# Tuning a nanobody against RsfS

The target is the bacterial ribosomal silencing factor RsfS.

Target sequence: MLEGYELAKKITELMLEKKAFDIKIIDLKGQNSSFDFFVLATGSVDQHIKTIADFVAKALSKLGVKPAGSEGKSNLNWVLLDYSEVIVHIFDPESREFYKLEKLFDDCVIEDIEEPEIA

Starting nanobody, numbered sequentially rather than by an antibody scheme: QVQLQESGGGLVQAGDSLRLSCTTSGSIFNDLSFGWFRQAPGEEREFGASISRLGIPLYADSVKGRFTISRDNAKNTVYLQMNSLKAEDTAVYYCAASDIPIVYNVEGADYWGQGTQVTVSS

Structure prediction before any mutation:
């Protein structure tokens, strides 16, 4: 049930719960790729990135959604979680700006996920 | 120290196929992501294809549908299968590697091979 765009949106909700920022969904359908969405987010420091990644994985596991794999957990400046049709990318701020992954997808629909203004 | 060795380049006719290989010296192949970049005369080195440690591929628009990147962890080898080659594919092709998940620009690459020439005659 939880798949495609609904999975991508759920992941962004979980990321917001752990205060990830600069969250984007990139729609890759129509790019002839083996996956449908990228979800990009930024965490402030390595421990924050680990917290976001672990929380997303744990919450999705409780919903019966398991990743095919993950990368970057040892360095924690760019973590990738592979949910097959949705690929999650969590950067530190320096890596987000240095690599500029979203520029590779200028022709794609990119949805910006706004942070709620609540304490 | 990681060293990358490309092979499989050559002279072919438009419409032909070639398969490039990139092998690593040393035991850390499984810890790396890889990319294929190319540089035509007088141009900057440009991204072609990448593959993560998990096998997730990514392609530049100019090669989508014609090129396929793959990796064989048992042979410590990354392949670039190039089909339907065009004269504009003529370039020196470079293998690149890094410990980041995806290598899609020059800035992200930590290691480079010496390159292999691919020439496509019309």
């Amino acid at each position: 049930m939880l798949e495609g765009y609904e999975l991508a949106k759920k992941i962004t909700e979980l990321m917001l719960e752990k205060k990830a920022f600069d969250i984007k969904i990139i729609d890759l359908k129509g790019q002839n790729s083996s996956f449908d969405f990228f979800v990009l987010a930024t965490g402030s420091v390595d421990q924050h990135i680990k917290t976001i990644a672990d929380f997303v994985a744990k919450a999705l596991s409780k919903l019966g959604v398991k990743p095919a794999g993950s990368e970057g957990k040892s360095n924690l400046n760019w973590v990738l979680l592979d949910y097959s049709e949705v690929i999650v990318h969590i950067f530190d701020p320096e890596s987000r700006e240095f690599y500029k992954l979203e520029k590779l997808f200028d022709d794609c629909v990119i949805e910006d996920i706004e942070e709620p203004e609540i304490a | 120290q990681v060293q990358l060795q490309e092979s499989g380049g050559g002279l072919v006719q438009a419409g032909d196929s070639l398969r490039l290989s990139c092998t690593t010296s040393g035991s850390i192949f499984n810890d790396l992501s890889f990319g294929w970049f190319r540089q035509a005369p007088g141009e900057e080195r440009e991204f072609g294809a990448s593959i993560s440690r998990l096998g997730i591929p990514l392609y530049a628009d100019s090669v989508k549908g014609r090129f396929t990147i793959s990796r064989d962890n048992a042979k410590n080898t990354v392949y670039l299968q190039m089909n339907s080659l065009k004269a504009e594919d003529t370039a020196v092709y470079y293998c690149a590697a890094s410990d980041i998940p995806i290598v899609y620009n020059v800035e992200g690459a930590d290691y480079w091979g010496q390159g292999t020439q691919v020439t496509v005659s019309s």

Every structure and outcome here was predicted by computation, and no affinity was measured.

## 1. p.Ile56Thr

With p.Ile56Thr, the binder was predicted to bind much worse than the starting design, the initial reference. In CDR2, Ile56 had rested against the target's Phe35, Leu80 and Asp82, whereas the candidate could not be placed reliably. Threonine is smaller and more polar, so it probably covered this largely hydrophobic patch poorly.

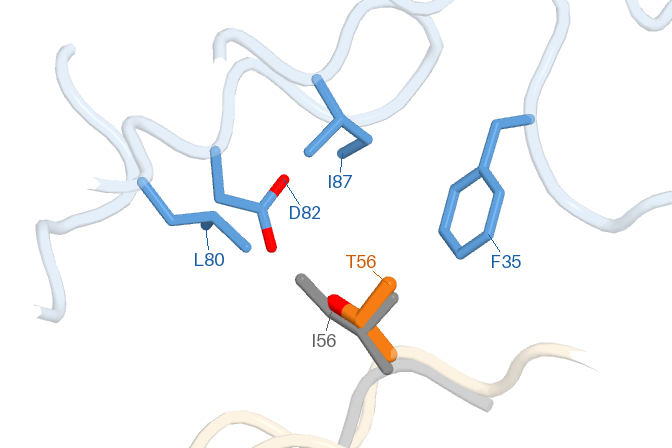
The p.Ile56Thr swap near target Phe35, Leu80, Asp82 and Ile87, with the old side chain gray, the new one orange and target residues blue. The close-ups each come from a single predicted structure, whose polar contacts are dashed; the text follows the consensus of the predictions, so the two can differ.

## 2. p.Leu58Phe and p.Ile102Leu

The candidate carrying p.Leu58Phe and p.Ile102Leu was expected to bind far more weakly. Leu58 in CDR2 had touched target Phe35, Leu104 and Phe105, and Ile102 in CDR3 had met target Trp78 and Leu80. No dependable pose emerged. Both swaps remained hydrophobic, suggesting a problem of shape, though neither could be blamed individually.

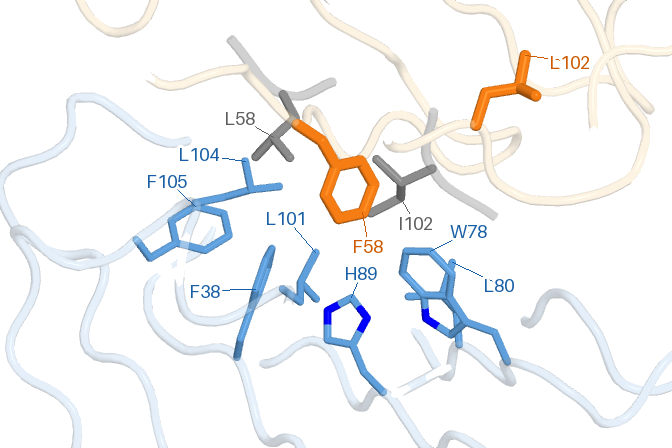
The p.Leu58Phe and p.Ile102Leu swaps among target residues including Trp78, Leu80, Leu104 and Phe105.

## 3. p.Pro101Val

Compared with the reference, p.Pro101Val was predicted to reduce affinity. Pro101 in CDR3 had lain against the target's Trp78 and Leu80, and the candidate's position was uncertain. Proline restrains the backbone and stacks well on aromatic rings, and valine may have failed to replace either property.

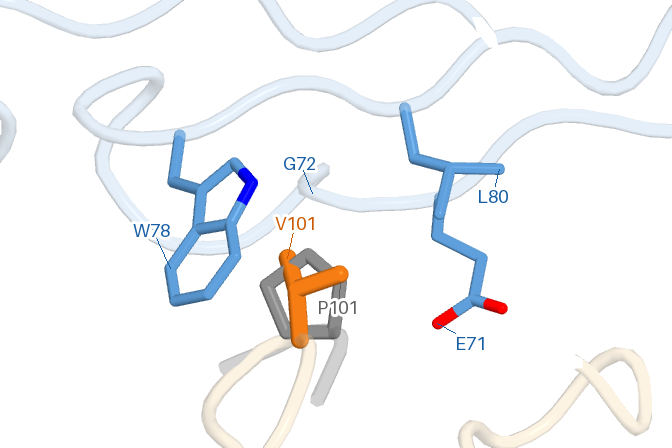
The p.Pro101Val swap beside target Glu71, Trp78 and Leu80.

## 4. p.Ser52Asn

The takeaway for p.Ser52Asn was that predicted binding held steady. Asparagine kept this CDR2 position's hydrogen bond to target Glu71 and added some packing against it, but binder Leu54 lost its backbone hydrogen bond to the same glutamate. Gain and loss may have cancelled, and the reference kept serine.

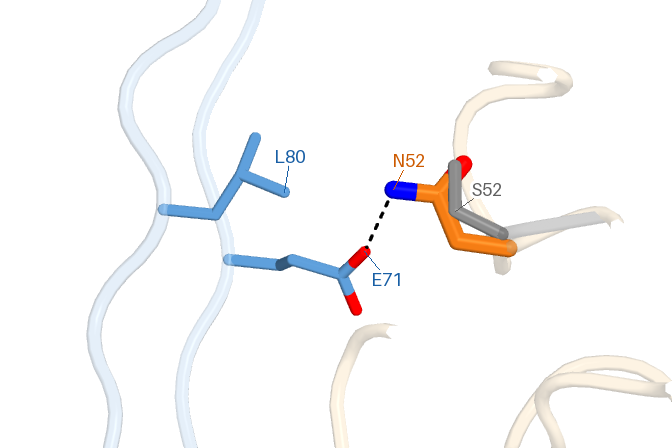
The p.Ser52Asn swap near target Glu71 and Leu80.

## 5. p.Leu58Arg

For p.Leu58Arg, the prediction was a severe impairment. Leucine had nestled among the target's Phe35, Leu104 and Phe105, but the arginine candidate had no trustworthy pose. A long, charged side chain was probably a poor fit for these oily neighbours.

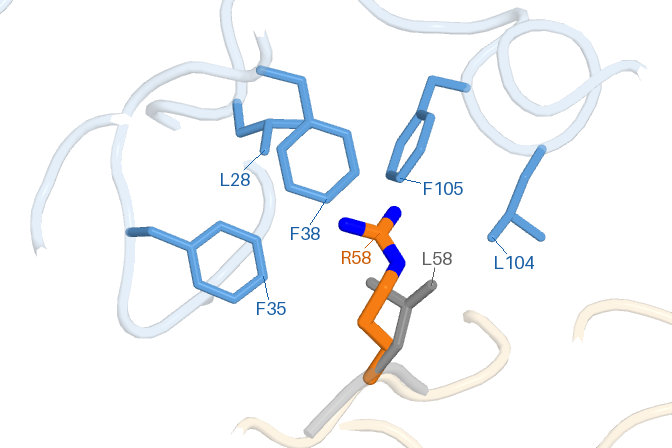
The p.Leu58Arg variant laid onto the reference pose, near target Phe35, Phe38, Leu104 and Phe105.

## 6. p.Ile100Thr

As for p.Ile100Thr, the binder ended up with about the same predicted affinity. Threonine touched target Trp78 and Tyr99, just as isoleucine had. Both residues branch at the beta carbon, so that shape may have mattered more than hydrophobicity at this CDR3 position. The reference retained Ile100.

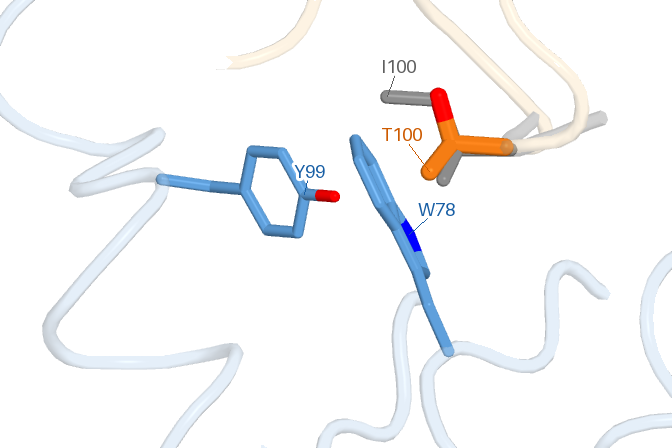
The p.Ile100Thr swap beside target Trp78 and Tyr99.

## 7. p.Arg53Asn and p.Leu54His

The candidate with p.Arg53Asn and p.Leu54His bound worse, according to the prediction. In CDR2, Asn53 still touched target Glu71 but traded arginine's salt bridge for a backbone hydrogen bond. His54 kept leucine's contacts with target Gly69 and Glu71, including the backbone bond, lost Ser70, and added hydrogen bonds to Glu71 and Asp82.

Extra hydrogen bonds need not help, because polar groups must shed water to form them. That cost may have applied here, but the two swaps' effects could not be separated.

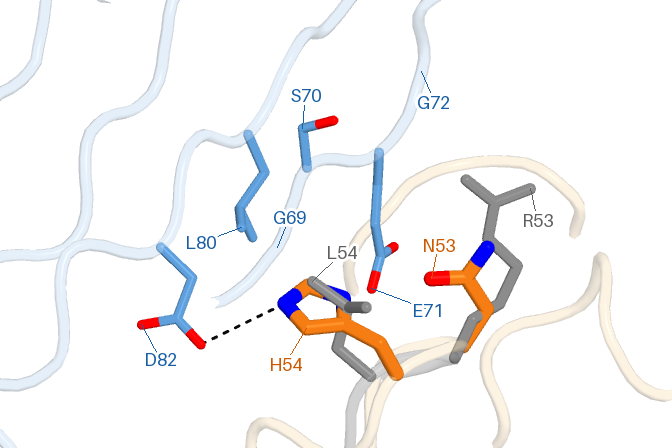
The p.Arg53Asn and p.Leu54His swaps near target Gly69, Ser70, Glu71 and Asp82.

## 8. p.Ile56Leu and p.Asn105Leu

Together, p.Ile56Leu and p.Asn105Leu were predicted to enhance affinity, and this candidate became the reference. Leu56 kept the contacts with target Phe35 and Leu80 while exchanging Asp82 for Ile87. In CDR3, Asn105 had only grazed target Tyr99, whereas Leu105 leaned on both Phe98 and Tyr99.

Meanwhile, binder Arg53 lost its salt bridge to target Glu71, and binder Leu54 lost touch with target Ser70. Better hydrophobic packing plausibly outweighed those losses, although neither swap could claim the credit alone.

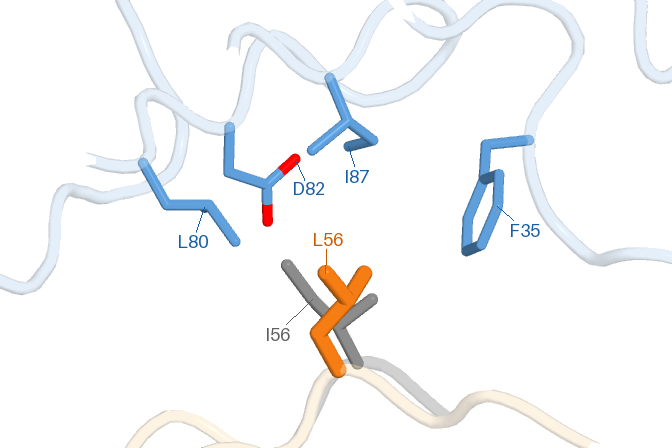
The p.Ile56Leu swap near target Phe35, Leu80, Asp82 and Ile87.

## 9. p.Leu105Phe

The takeaway for p.Leu105Phe was that predicted binding deteriorated. Phenylalanine reached the same helical target residues as leucine, Phe98 and Tyr99, but binder Glu107 lost its contact with Phe98. The rigid ring may have crowded its neighbour without adding a new partner.

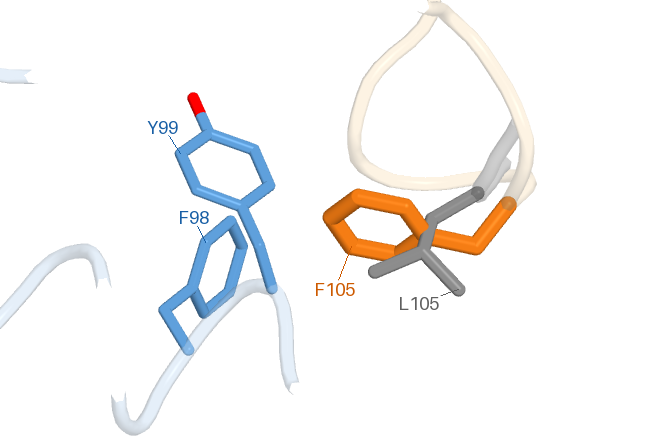
The p.Leu105Phe swap beside target Phe98 and Tyr99.

## 10. p.Leu105Met

In the prediction, p.Leu105Met was a wash. Methionine stayed against target Tyr99 but no longer met Phe98. A flexible hydrophobic chain apparently served about as well as leucine, suggesting that this particular contact with Phe98 was dispensable. Leu105 stayed in the reference.

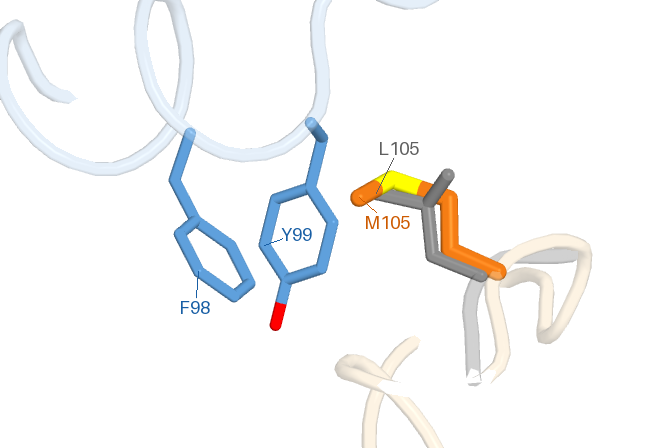
The p.Leu105Met swap beside target Phe98 and Tyr99.

## 11. p.Pro101Lys

With p.Pro101Lys, the binder ended up with far weaker predicted binding. The reference's proline touched target Glu71, Trp78 and Leu80, while the candidate found no convincing placement. Lysine could in principle pair with the glutamate but, like valine, it gave up a compact ring that probably shaped the loop. It also brought charge to a mostly nonpolar spot.

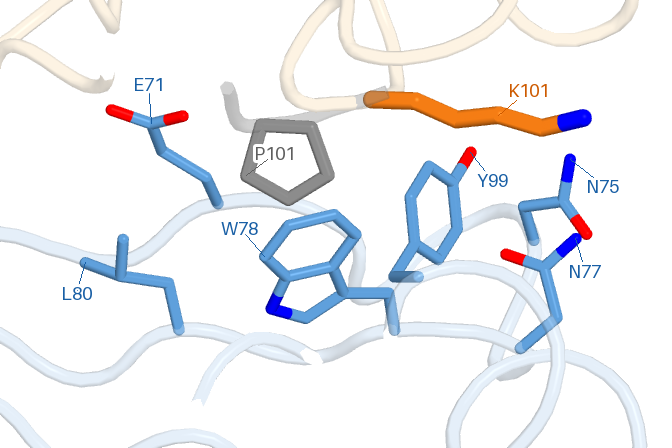
The p.Pro101Lys swap among target residues including Glu71, Trp78 and Leu80.

## 12. p.Leu54Pro

The p.Leu54Pro candidate was expected to bind much worse. Leu54 had contacted target Gly69 and Glu71, with a backbone hydrogen bond to the latter, and the candidate's pose was unreliable. Proline lacks a backbone NH and restricts loop geometry, so it may have spoiled the fit of CDR2 against this target strand.

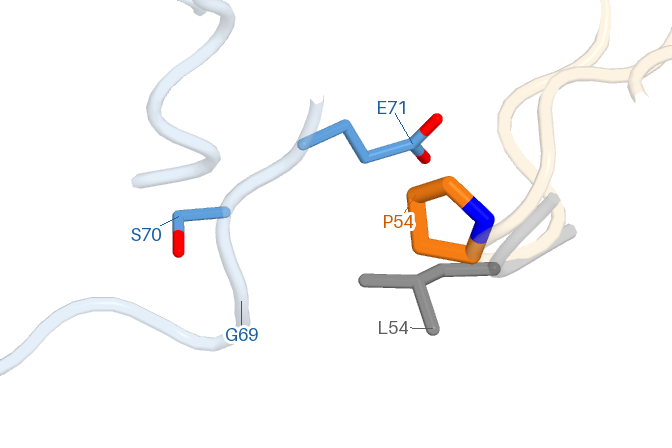
The p.Leu54Pro variant laid onto the reference pose, near target Gly69, Ser70 and Glu71.

## 13. p.Ser52Pro and p.Leu54His

Relative to the reference, p.Ser52Pro with p.Leu54His was predicted to reduce affinity sharply. Ser52 and the backbone of Leu54 had both hydrogen-bonded to target Glu71, and the candidate's contacts could not be established. Proline cannot donate a hydrogen bond as serine or asparagine can, but His54 had also appeared in an earlier unfavorable pair, so either swap could have contributed.

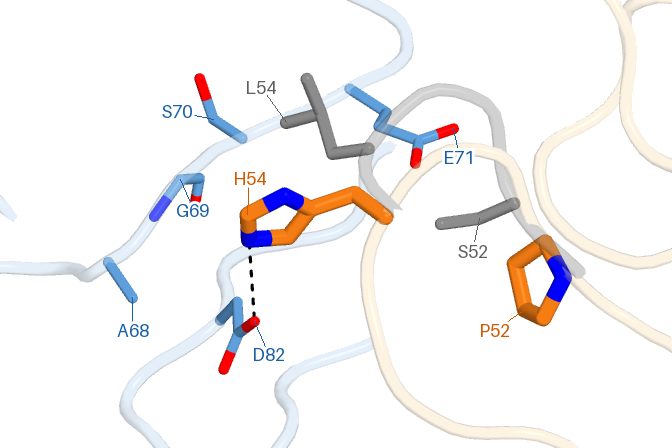
The p.Ser52Pro and p.Leu54His swaps near target Gly69, Ser70, Glu71 and Asp82.

## 14. p.Pro57Tyr

The takeaway for p.Pro57Tyr was a steep fall in predicted binding, with no well-defined pose. Pro57 had merely brushed the target's Ser34 and Phe35, so lost contacts hardly explained the result. The proline may instead have held CDR2 in shape, positioning the binder's Leu56 and Leu58 on either side.

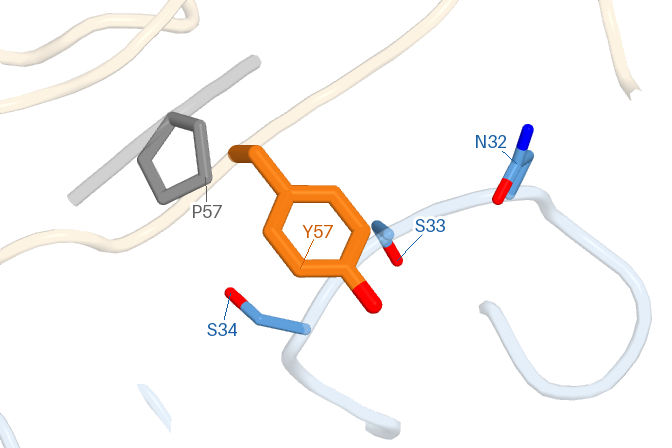
The p.Pro57Tyr swap near target Asn32, Ser33 and Ser34.

## 15. p.Arg53Gln

For p.Arg53Gln, the prediction was an improvement, and this candidate became the reference. Arg53, already without its salt bridge, had offered only a backbone hydrogen bond to target Glu71. Glutamine kept that bond and settled against the glutamate, while binder Leu54 regained its contact with target Ser70. The shorter, neutral side chain may have let the loop sit more snugly.

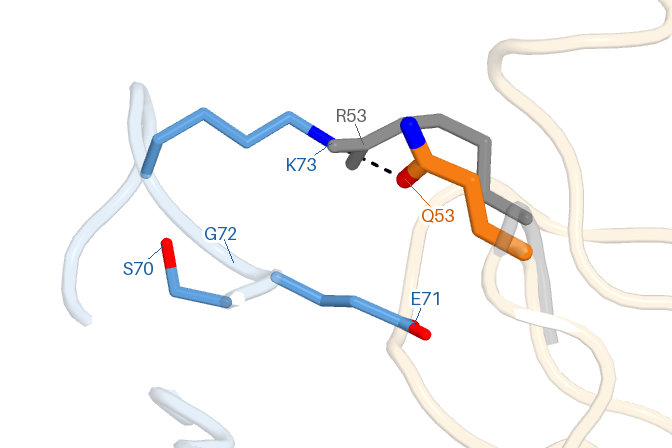
The p.Arg53Gln swap near target Ser70, Glu71, Gly72 and Lys73.

## 16. p.Tyr104Phe

As for p.Tyr104Phe, the binder ended up with stronger predicted binding, making this the new reference. In CDR3, tyrosine had touched target Trp78, Tyr99, Leu101 and Leu104, and hydrogen-bonded to the backbone of Tyr99 and Leu101. Phenylalanine lost those bonds and the Trp78 contact but kept the rest.

The contacts alone did not explain the gain. Perhaps burying the hydroxyl had cost more than its hydrogen bonds repaid.

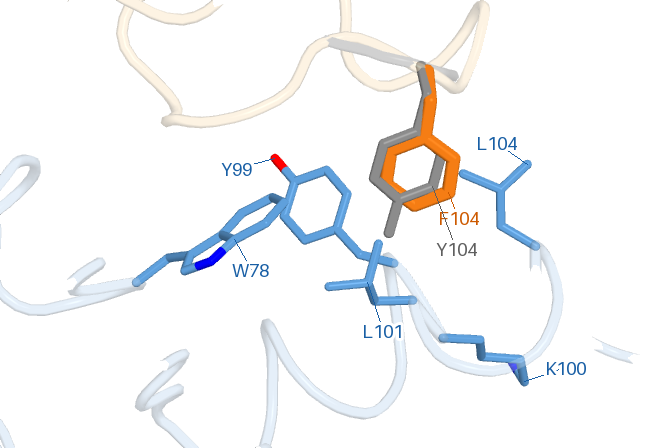
The p.Tyr104Phe swap among target Trp78, Tyr99, Leu101 and Leu104.

## 17. p.Ile100Leu

The p.Ile100Leu candidate bound far worse in the prediction, although leucine still touched target Trp78 and Tyr99. Elsewhere, binder Asp99 lost its hydrogen bond to target Asn75. Binder Leu58 exchanged target Leu104 for Phe38, and binder Leu56 gained target Phe35.

Leucine lacks the beta branch shared by isoleucine and the tolerated threonine. Its different shape may have shifted CDR3 and, with it, the wider interface.

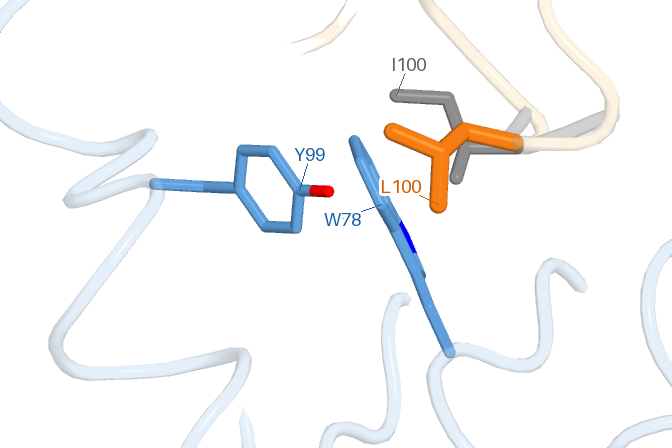
The p.Ile100Leu swap beside target Trp78 and Tyr99.

## 18. p.Leu56Ser

Compared with the reference, p.Leu56Ser was predicted to reduce affinity greatly. Leu56 had covered target Leu80, Asp82 and Ile87, whereas the candidate could not be positioned with confidence. Like threonine before it, serine was probably too small and polar for this site.

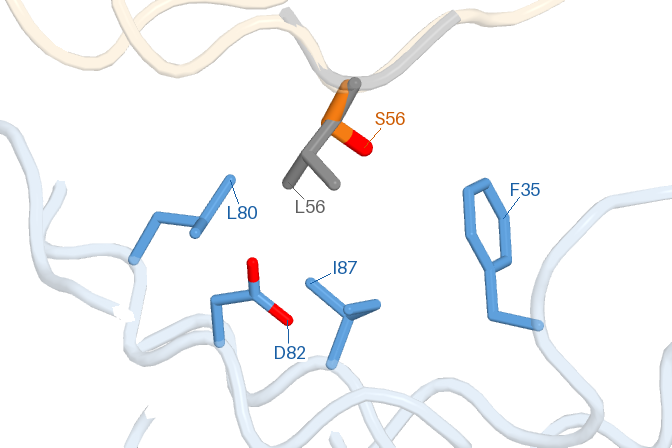
The p.Leu56Ser variant laid onto the reference pose, near target Phe35, Leu80, Asp82 and Ile87.

## The resulting design

The best design was candidate 16, carrying p.Arg53Gln, p.Ile56Leu, p.Tyr104Phe and p.Asn105Leu. It was predicted to bind far better than the starting nanobody, and its interface was modelled with confidence.

Final sequence: QVQLQESGGGLVQAGDSLRLSCTTSGSIFNDLSFGWFRQAPGEEREFGASISQLGLPLYADSVKGRFTISRDNAKNTVYLQMNSLKAEDTAVYYCAASDIPIVFLVEGADYWGQGTQVTVSS

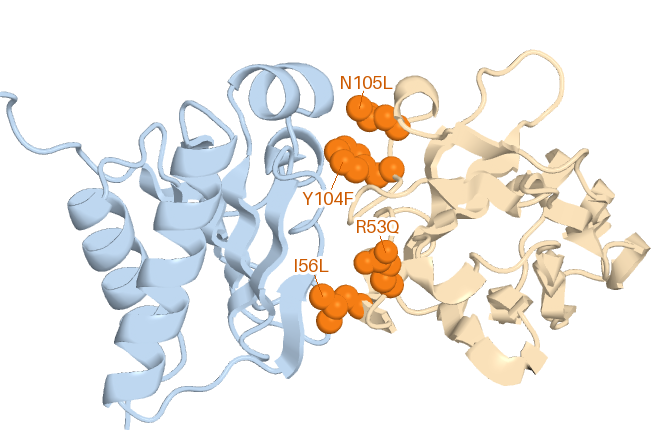
The final complex, with the target pale blue, the binder pale orange and the side chains that differ from the start as orange spheres.

## What RsfS wants from a binder

The predictions favored closely fitted hydrophobic side chains in both CDR2 and CDR3. In CDR2, that meant a sizeable aliphatic residue at 56 against target Leu80 and Ile87, and leucine at 58 against target Phe35, Leu104 and Phe105, with binder Pro57 retained between them.

In CDR3, they favored a beta-branched residue at 100 and proline at 101, both beside target Trp78, which binder Ile102 also touched. Phenylalanine suited position 104, against target Tyr99, Leu101 and Leu104, while leucine or methionine suited 105, against target Tyr99.

Target Glu71 was the polar focus. The favored arrangement was a hydrogen-bond donor at binder position 52, glutamine at 53 and leucine at 54, the last two bonding through the backbone. A salt bridge was not required.

The predictions argued against small polar residues at 56, arginine at 58, proline at 54, leucine at 100, phenylalanine at 105, and replacing either Pro57 or Pro101. Overall, they rewarded fit more consistently than added bulk, charge or hydrogen bonds.